Interviewer: An exposed methionine, flanked by a tryptophan and glutamates, marks the site on our target, a DUF302 domain-containing protein from Chloroflexota.

The target sequence is: MFNEQVESLRSLHITHFTVEHVVVPSRYSFEEIITALEARVGVYGNWEIIPHQLAASKASWEDVSEKITPLIGESGFTTFVKMEQGLLLSLTGKPKRIVQYVLGNPMIGVMMIEEVPEAGLYIPPKLLVYEDYDRRAFVSYDRTASLLSQYQNEQLTQIAKLVDHKLDELAKAVTGNDIIATNDSGIN

The starting minibinder, 64 residues long, is: MTKDEFEKMLAAVAKWFARKAKETGDDDKAIKEMRRFFKMFEDDEDEFGVDFDEHIDKFFEMLS

Computed backbone of the complex, before any changes:
């Protein structure tokens, strides 16, 4: 009797997939984006502390929710890492301000990783705030659902689309711009 | 995003809470936590014309 291993005769160690890459030009300055973003996201602190404590106490989901919900900002996100990538760049004579935020909601993250453990490679999502050489400011990110669609798991994909909805709303709020598909005649 | 697309996203979350209810044997707690979770999307409820309480009730009716 053949099994599913026969259907995977093209077992590839490398795959290719399409990602939705979002770049939103800002009506606001770099400083204004940072201020608006940090007003809308919470601060989680050290990634390891809270999960370690909850796991050690064998916390219920109610316990998890009670601990994490106060850390979530109005955007639906808390910040795990703020990485100022431009600091070392400033030493090279071509300074640009560049900040990467690693942000998300750990309760949603658990829902996704439970479906497909490998989703942990791409979550929590990363959002970049940066200036170009003309001092125009941008927000950029890859949509989580597009990164995770490669796993062909409907449960995972729908939960990831909820994350993307909140990412899109955050990006629009902090830049003052809409996210427009250039080939979509239904915009405005 | 359409109302139908948003409802699919909510259904996926609801399935997750339904599994927790089955694992714990405590439907009332799962409903309470699902309602708390959906509260984070209150602005979307108004935007898309979705009733979270109706969705929660409908989903648990299907589990019975």
């Amino acid at each position: 009797m053949f099994n599913e291993q026969v259907e995977s005769l093209r077992s590839l160690h490398i795959t290719h997939f399409t990602v939705e890459h979002v770049v939103v030009p800002s009506r606001y300055s770099f400083e204004e984006i940072i201020t608006a973003l940090e007003a809308r996201v919470g601060v989680y602190g050290n990634w390891e502390i809270i999960p370690h404590q909850l796991a050690a106490s064998k916390a219920s989901w109610e316990d998890v929710s009670e601990k994490i919900t106060p850390l979530i900002g109005e955007s639906g996100f808390t910040t795990f890492v703020k990485m100022e990538q431009g600091l070392l760049l400033s030493l090279t004579g071509k300074p640009k301000r560049i900040v990467q935020y690693v942000l998300g909601n750990p309760m949603i993250g658990v829902m996704m990783i439970e479906e497909v453990p490998e989703a942990g490679l791409y979550i929590p999502p990363k959002l970049l705030v940066y200036e170009d050489y003309d001092r125009r400011a941008f927000v950029s990110y890859d949509r989580t659902a597009s990164l995770l669609s490669q796993y062909q798991n409907e449960q995972l994909t729908q939960i990831a689309k909820l994350v993307d909805h909140k990412l899109d709303e955050l990006a629009k709020a902090v830049t003052g711009n809409d996210i427009i598909a250039t080939n979509d005649s239904g915009i405005n | 995003m359409t109302k139908d697309e948003f409802e699919k996203m909510l259904a996926a979350v609801a399935k997750w809470f339904a599994r927790k209810a089955k694992e714990t044997g405590d439907d009332d707690k799962a409903i309470k936590e699902m309602r708390r979770f959906f509260k984070m999307f209150e602005d979307d409820e108004d935007e898309f014309g979705v009733d979270f309480d109706e969705h929660i009730d409908k989903f648990f009716e299907m589990l019975s």

How do they meet?

Designer: Every structure and outcome here is a computed prediction, untested by experiment. The binder's Val13, Trp16 and Phe17, on helix 1, and Phe37, on helix 2, surround target Met111. Its Met9 and Phe41 lie against target Leu162. This design is our first reference, and a mutant replaces the reference only by outperforming it.

Interviewer: What happens with R19M, F37Y and M40F together?

Designer: Predicted affinity falls, so we keep the start. Binder Met19 cannot form the arginine's salt bridge to target Glu115, and Tyr37 touches target Ile108 but leaves Met111. On helix 2, Phe40 reaches target Ile72 and Gly76. The losses may outweigh that gain, though no substitution can be blamed individually.

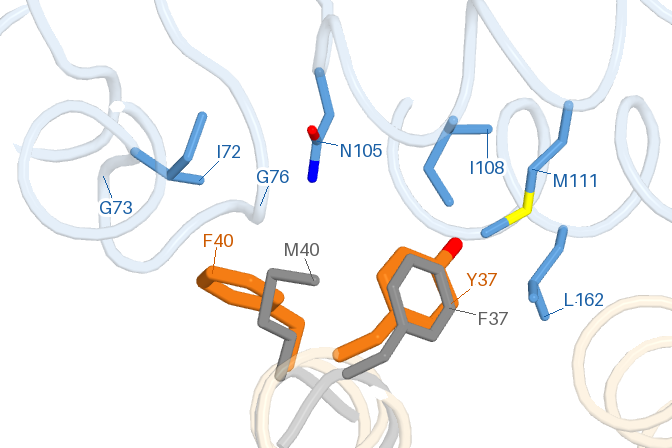
M40F and F37Y near target Ile72, Gly76, Ile108 and Met111, with old side chains gray, new ones orange and target residues blue. Dashes in these pictures mark polar contacts in a single prediction; the text follows the consensus of the predictions, so the two can differ.

Interviewer: And E33D, on helix 2?

Designer: It is predicted to be tolerated, with no gain. The shorter acid still rests on target Trp61 and no longer sits close to the like-charged target Glu62. Easing that repulsion is apparently not enough.

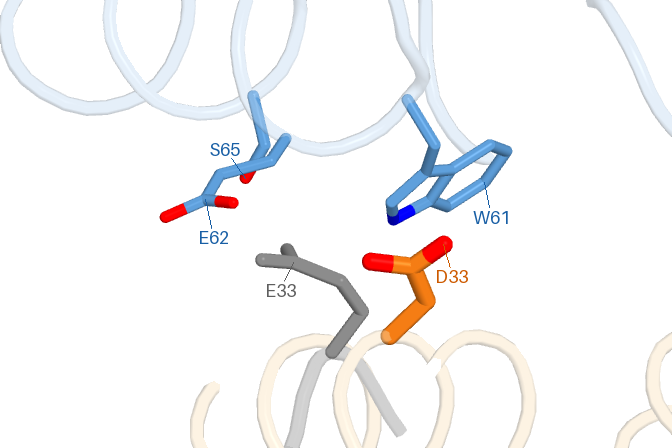
E33D beside target Trp61, Glu62 and Ser65.

Interviewer: What about M9S, on helix 1?

Designer: This mutant is predicted to bind more tightly and becomes the reference. The methionine leans on target Lys161 and Leu162. Serine keeps the Leu162 contact and hydrogen-bonds to the backbone of target Gln158, while binder Met1 picks up Lys161. A small hydroxyl side chain probably suits such a close approach to the target helix.

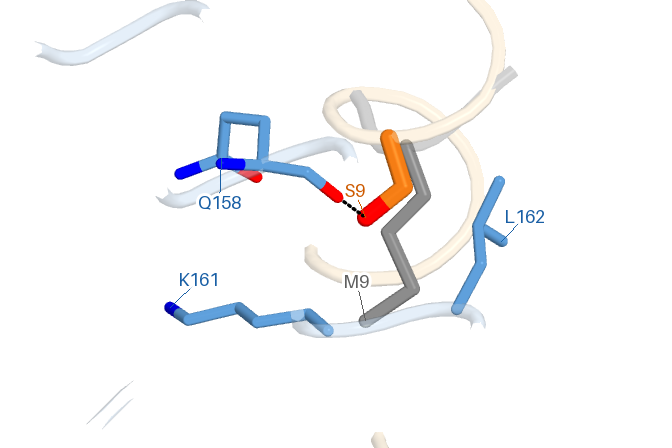
M9S with target Gln158, Lys161 and Leu162.

Interviewer: Further along that helix, how do W16M and R19K fare?

Designer: The modelled interaction hardly changes, and the reference stands. Binder Met16 gives up the tryptophan's contact with target Trp61 and its hydrogen bond to Glu114, but stays on Met111 and reaches Glu115, Gln155 and Ile159. Binder Lys19 loses the Glu115 salt bridge despite keeping the charge. The flexible methionine's new packing may compensate.

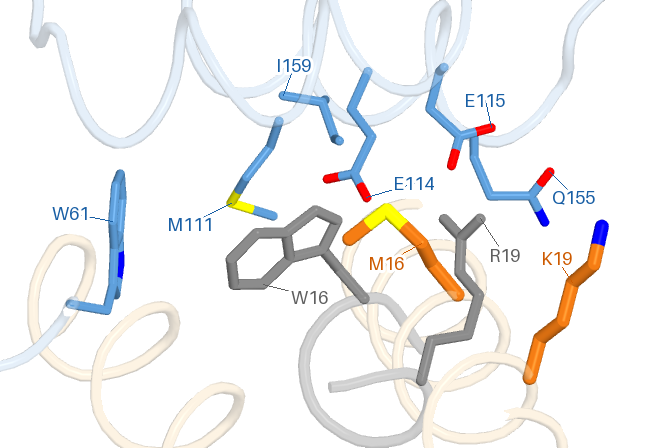
W16M and R19K among target Trp61, Met111, Glu114, Glu115 and Ile159.

Interviewer: What does F17V do?

Designer: It leaves predicted affinity about level and is not kept. Valine is too short to hold the ring's contact with target Met111, and binder Phe37 slips off that residue too. Those particular contacts seem dispensable here.

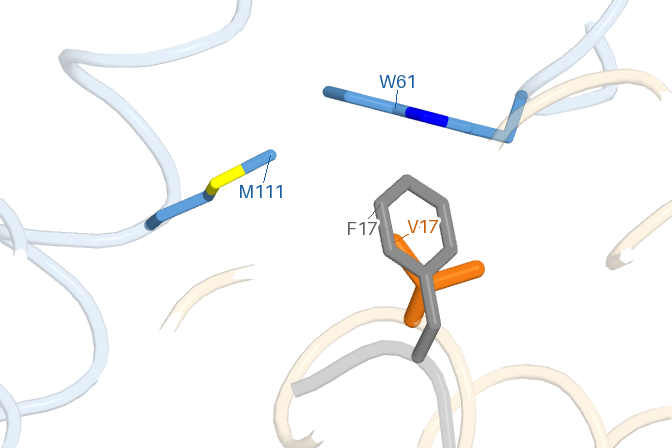
F17V near target Trp61 and Met111.

Interviewer: Suppose we combine K8Q, A12Q and F37I.

Designer: By the score it is a draw, so the reference stays. Binder position 8 only grazes target Gln158 either way. Gln12 keeps the alanine's backbone hydrogen bond to target Gln155 and adds packing there and on Gln158. Binder Ile37 holds target Met111 but loses Ile108, which binder Phe41 now touches. The contacts shift without evident profit.

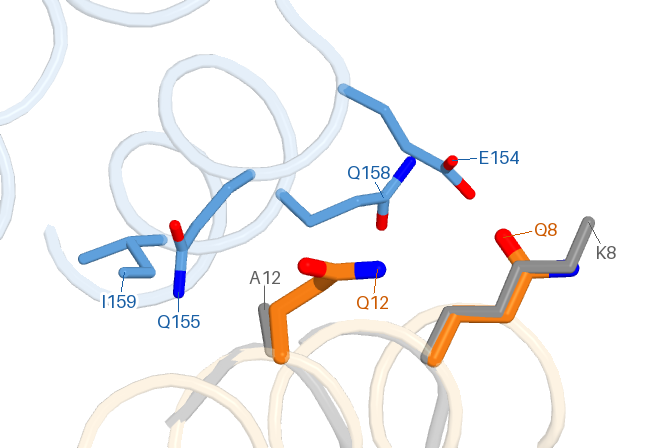
A12Q and K8Q beside target Gln155 and Gln158.

Interviewer: How about D44W and F48Q, on helix 2?

Designer: The pair is predicted to bind more weakly and is dropped. Binder Asp44 has a hydrogen bond to target His165 and a salt bridge to Lys166, whereas tryptophan merely lies against His165. Binder Gln48 also loses the phenylalanine's contact with that histidine. This basic patch plausibly prefers an acid with a ring nearby, but either loss could be responsible.

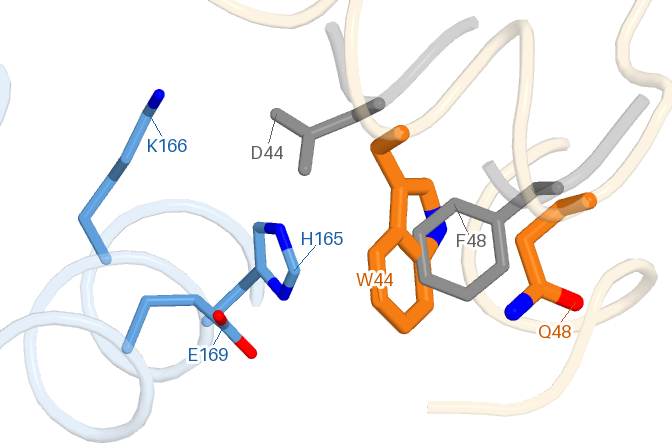
D44W and F48Q with target His165, Lys166 and Glu169.

Interviewer: What comes of E5Y, F17I and K29R?

Designer: Predicted affinity falls steeply, and none is retained. Binder Tyr5 settles on target Lys161, which the glutamate only brushes, and Ile17 still touches target Met111. On helix 2, Arg29 turns a marginal contact with target Glu62 into a salt bridge. Binder Phe37 leaves Met111, but it does so harmlessly with F17V. The contacts do not explain this result.

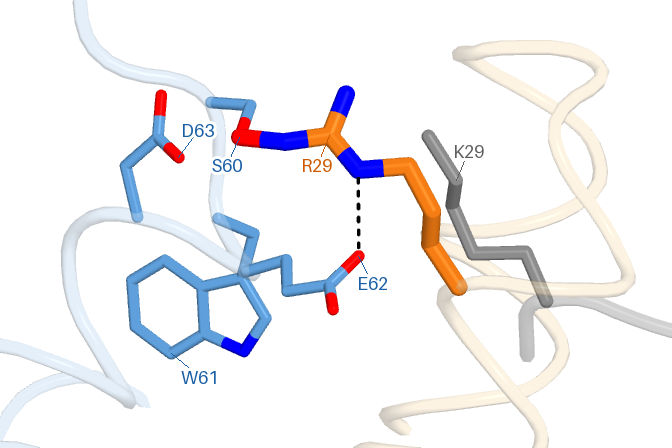
K29R near target Ser60, Trp61, Glu62 and Asp63.

Interviewer: And F6Y with R19V, both on helix 1?

Designer: They are predicted to be tolerated, without displacing the reference. Either ring at binder position 6 rests on target Leu162. Val19 forfeits the salt bridge to target Glu115, while binder Arg36 gains one to target Glu66, perhaps offsetting it.

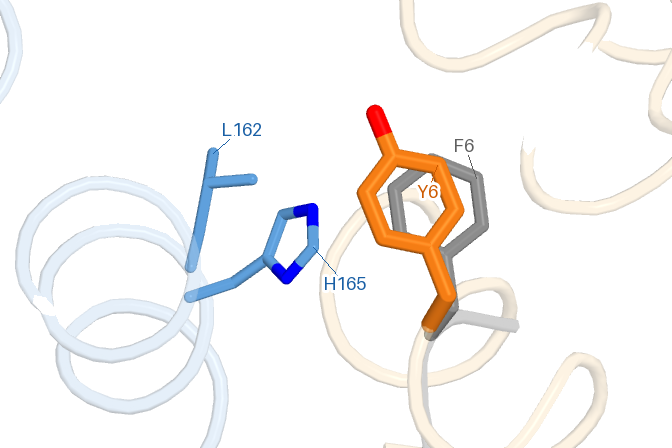
F6Y beside target Leu162 and His165.

Interviewer: Where do M1F, K15N and F41A take us?

Designer: The modelled interaction gets much weaker, so they are set aside. At the binder's N-terminus, Phe1 touches target Lys161 and His165 as methionine does, and Asn15 gains a hydrogen bond to target Gln155. Ala41, however, cannot reach target Leu162 and Lys166 as the ring does. Uncovering that hydrophobic surface is the likeliest cause, although F41A is not tested alone.

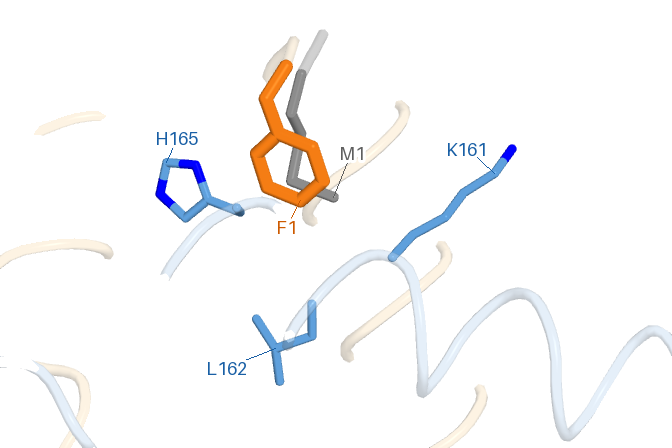
M1F with target Lys161, Leu162 and His165.

Interviewer: What about K29A with M40F?

Designer: Predicted affinity rises, and both join Ser9 in the reference. Binder Ala29 sheds only a glancing contact with target Glu62. Where Met40 touches target Met107, Phe40 extends to Thr69 and Ile72 as well, and has a backbone hydrogen bond to Lys166. Fuller packing may help, but the two substitutions are not separated. M40F also appears in the losing mutant with R19M and F37Y, so its company seems to matter.

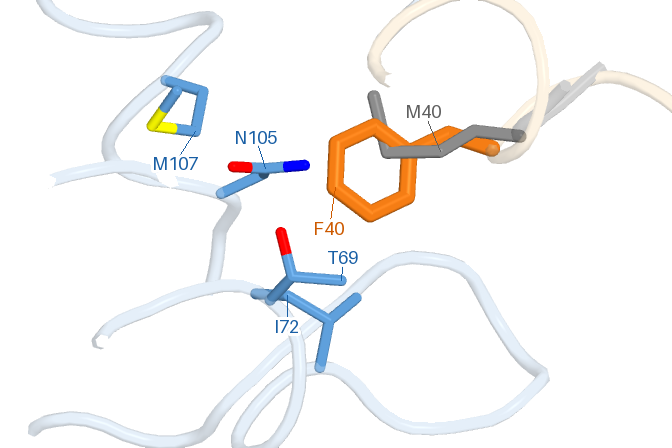
M40F among target Thr69, Ile72, Asn105 and Met107.

Interviewer: How does K15R do alone?

Designer: It ties by the score and is not adopted. The lysine, on helix 1, scarcely reaches target Gln155, while arginine lies against it and forms a hydrogen bond. Such bonds often earn little because water competes for them.

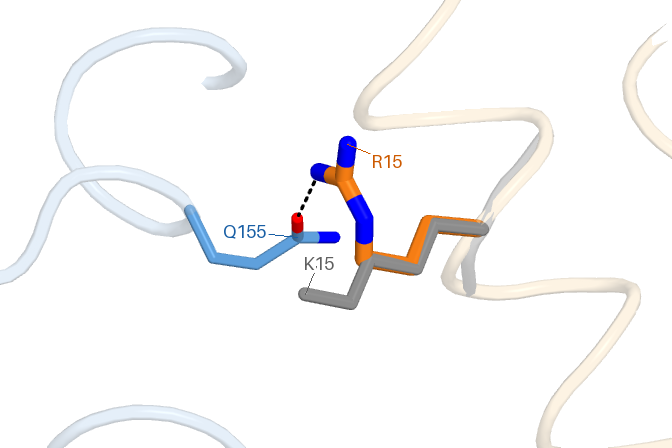
K15R beside target Gln155.

Interviewer: What of F17A, F41L and F48Y?

Designer: That mutant is far inferior by the score, and we discard it. Binder Ala17 loses target Met111, Leu41 keeps target Leu162 but loses Lys166, and Tyr48 stays on target His165. Since F17V gives up the same Met111 contact without cost, suspicion again falls on position 41. Alanine could also loosen the binder's own packing more than valine does.

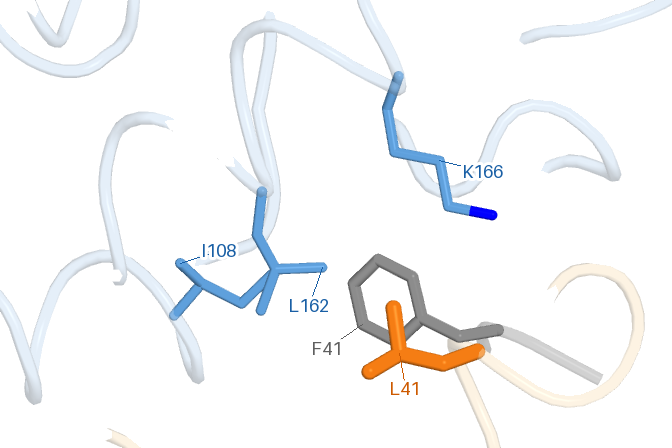
F41L with target Ile108, Leu162 and Lys166.

Interviewer: And if K15R comes with W16F?

Designer: Predicted binding is much the same, so the reference holds. Binder Arg15 again bonds to target Gln155. Phe16 loses target Trp61 and, lacking the indole NH, touches Glu114 without a hydrogen bond. Like tryptophan and methionine, it covers target Met111, which may be this position's main job.

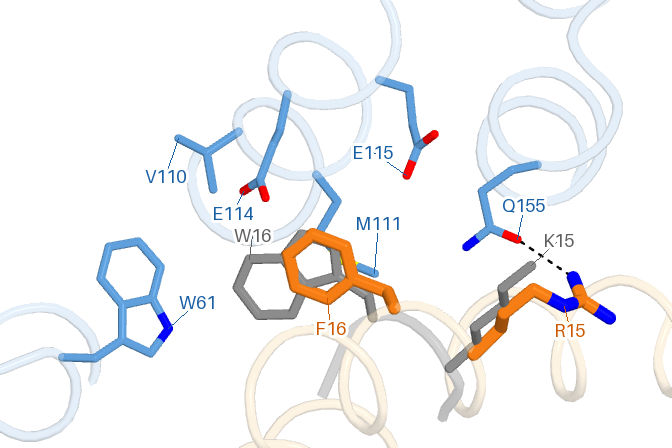
W16F and K15R near target Trp61, Met111, Glu114 and Gln155.

Interviewer: What does F40L change?

Designer: Little in predicted affinity, and Phe40 stays. Leucine keeps the backbone hydrogen bond to target Lys166 but loses the ring's contacts with Thr69, Ile72 and Met107, while binder Phe37 gains target Leu162. That cautions against crediting the earlier improvement to the ring's packing.

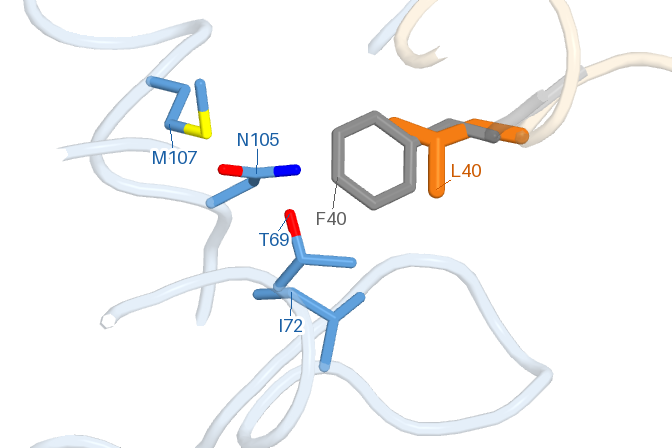
F40L near target Thr69, Ile72, Asn105 and Met107.

Interviewer: How do K15R, F17Y and E33A fare together?

Designer: They are predicted to be advantageous, and all enter the reference. Binder Arg15 bonds to target Gln155, and Tyr17 stays on target Met111. Ala33 keeps target Trp61 and removes an acid beside Glu62, at the price of a hydrogen bond to Ser65. Elsewhere, binder Glu5 gains a salt bridge to target Lys161, and binder Trp16 and Lys20 reach target Val110 and Trp61, respectively. Charge relief may contribute, but E33D and K15R are each neutral alone, so the credit belongs to the combination.

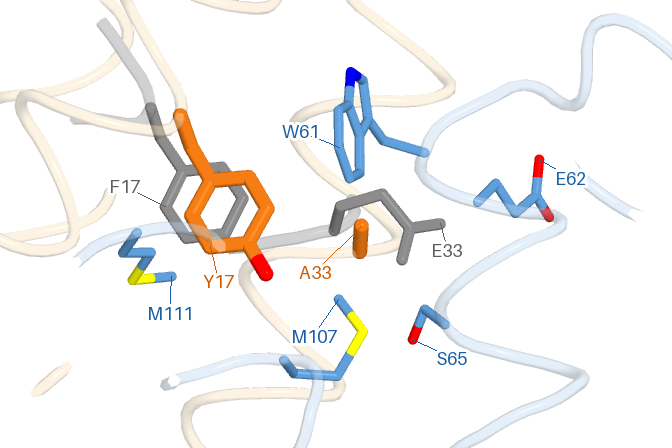
E33A and F17Y with target Trp61, Glu62, Ser65 and Met111.

Interviewer: Which design is best overall?

Designer: That one, carrying M9S, K15R, F17Y, K29A, E33A and M40F. It is predicted to bind far more tightly than the start, and its interface is modelled with confidence.

Its sequence is: MTKDEFEKSLAAVARWYARKAKETGDDDAAIKAMRRFFKFFEDDEDEFGVDFDEHIDKFFEMLS

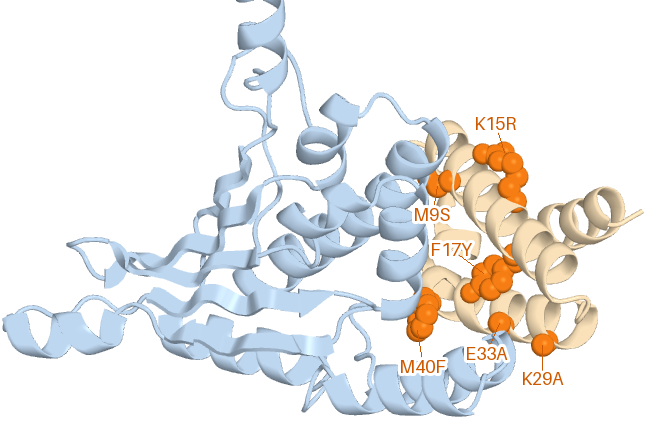
The whole final complex, with the target pale blue, the binder pale orange and side chains that differ from the start as orange spheres.

Interviewer: So what does this target want from a binder?

Designer: The predictions favor hydrophobic cover over target Met111 and Leu162, supplied chiefly by binder positions 6, 13, 16, 37 and 41. Phenylalanine is the safest choice at 41, since both mutants that shrink it fare far worse, albeit alongside other substitutions. Positions 16 and 40 accept more than one sizeable hydrophobic side chain, and 17 need not be aromatic. At 9 they favor serine, bonded to the backbone of target Gln158, the only gain traced to a single substitution.

Around that core, they favor small, neutral residues at binder positions 29 and 33, near target Trp61 and Glu62, and an acid at 44 with a ring at 48, by target His165 and Lys166. The salt bridge from binder position 19 appears optional. They argue against stripping the acid and ring from 44 and 48 together, against combining E5Y, F17I and K29R, and against expecting an extra bond to target Gln155 to raise predicted affinity by itself.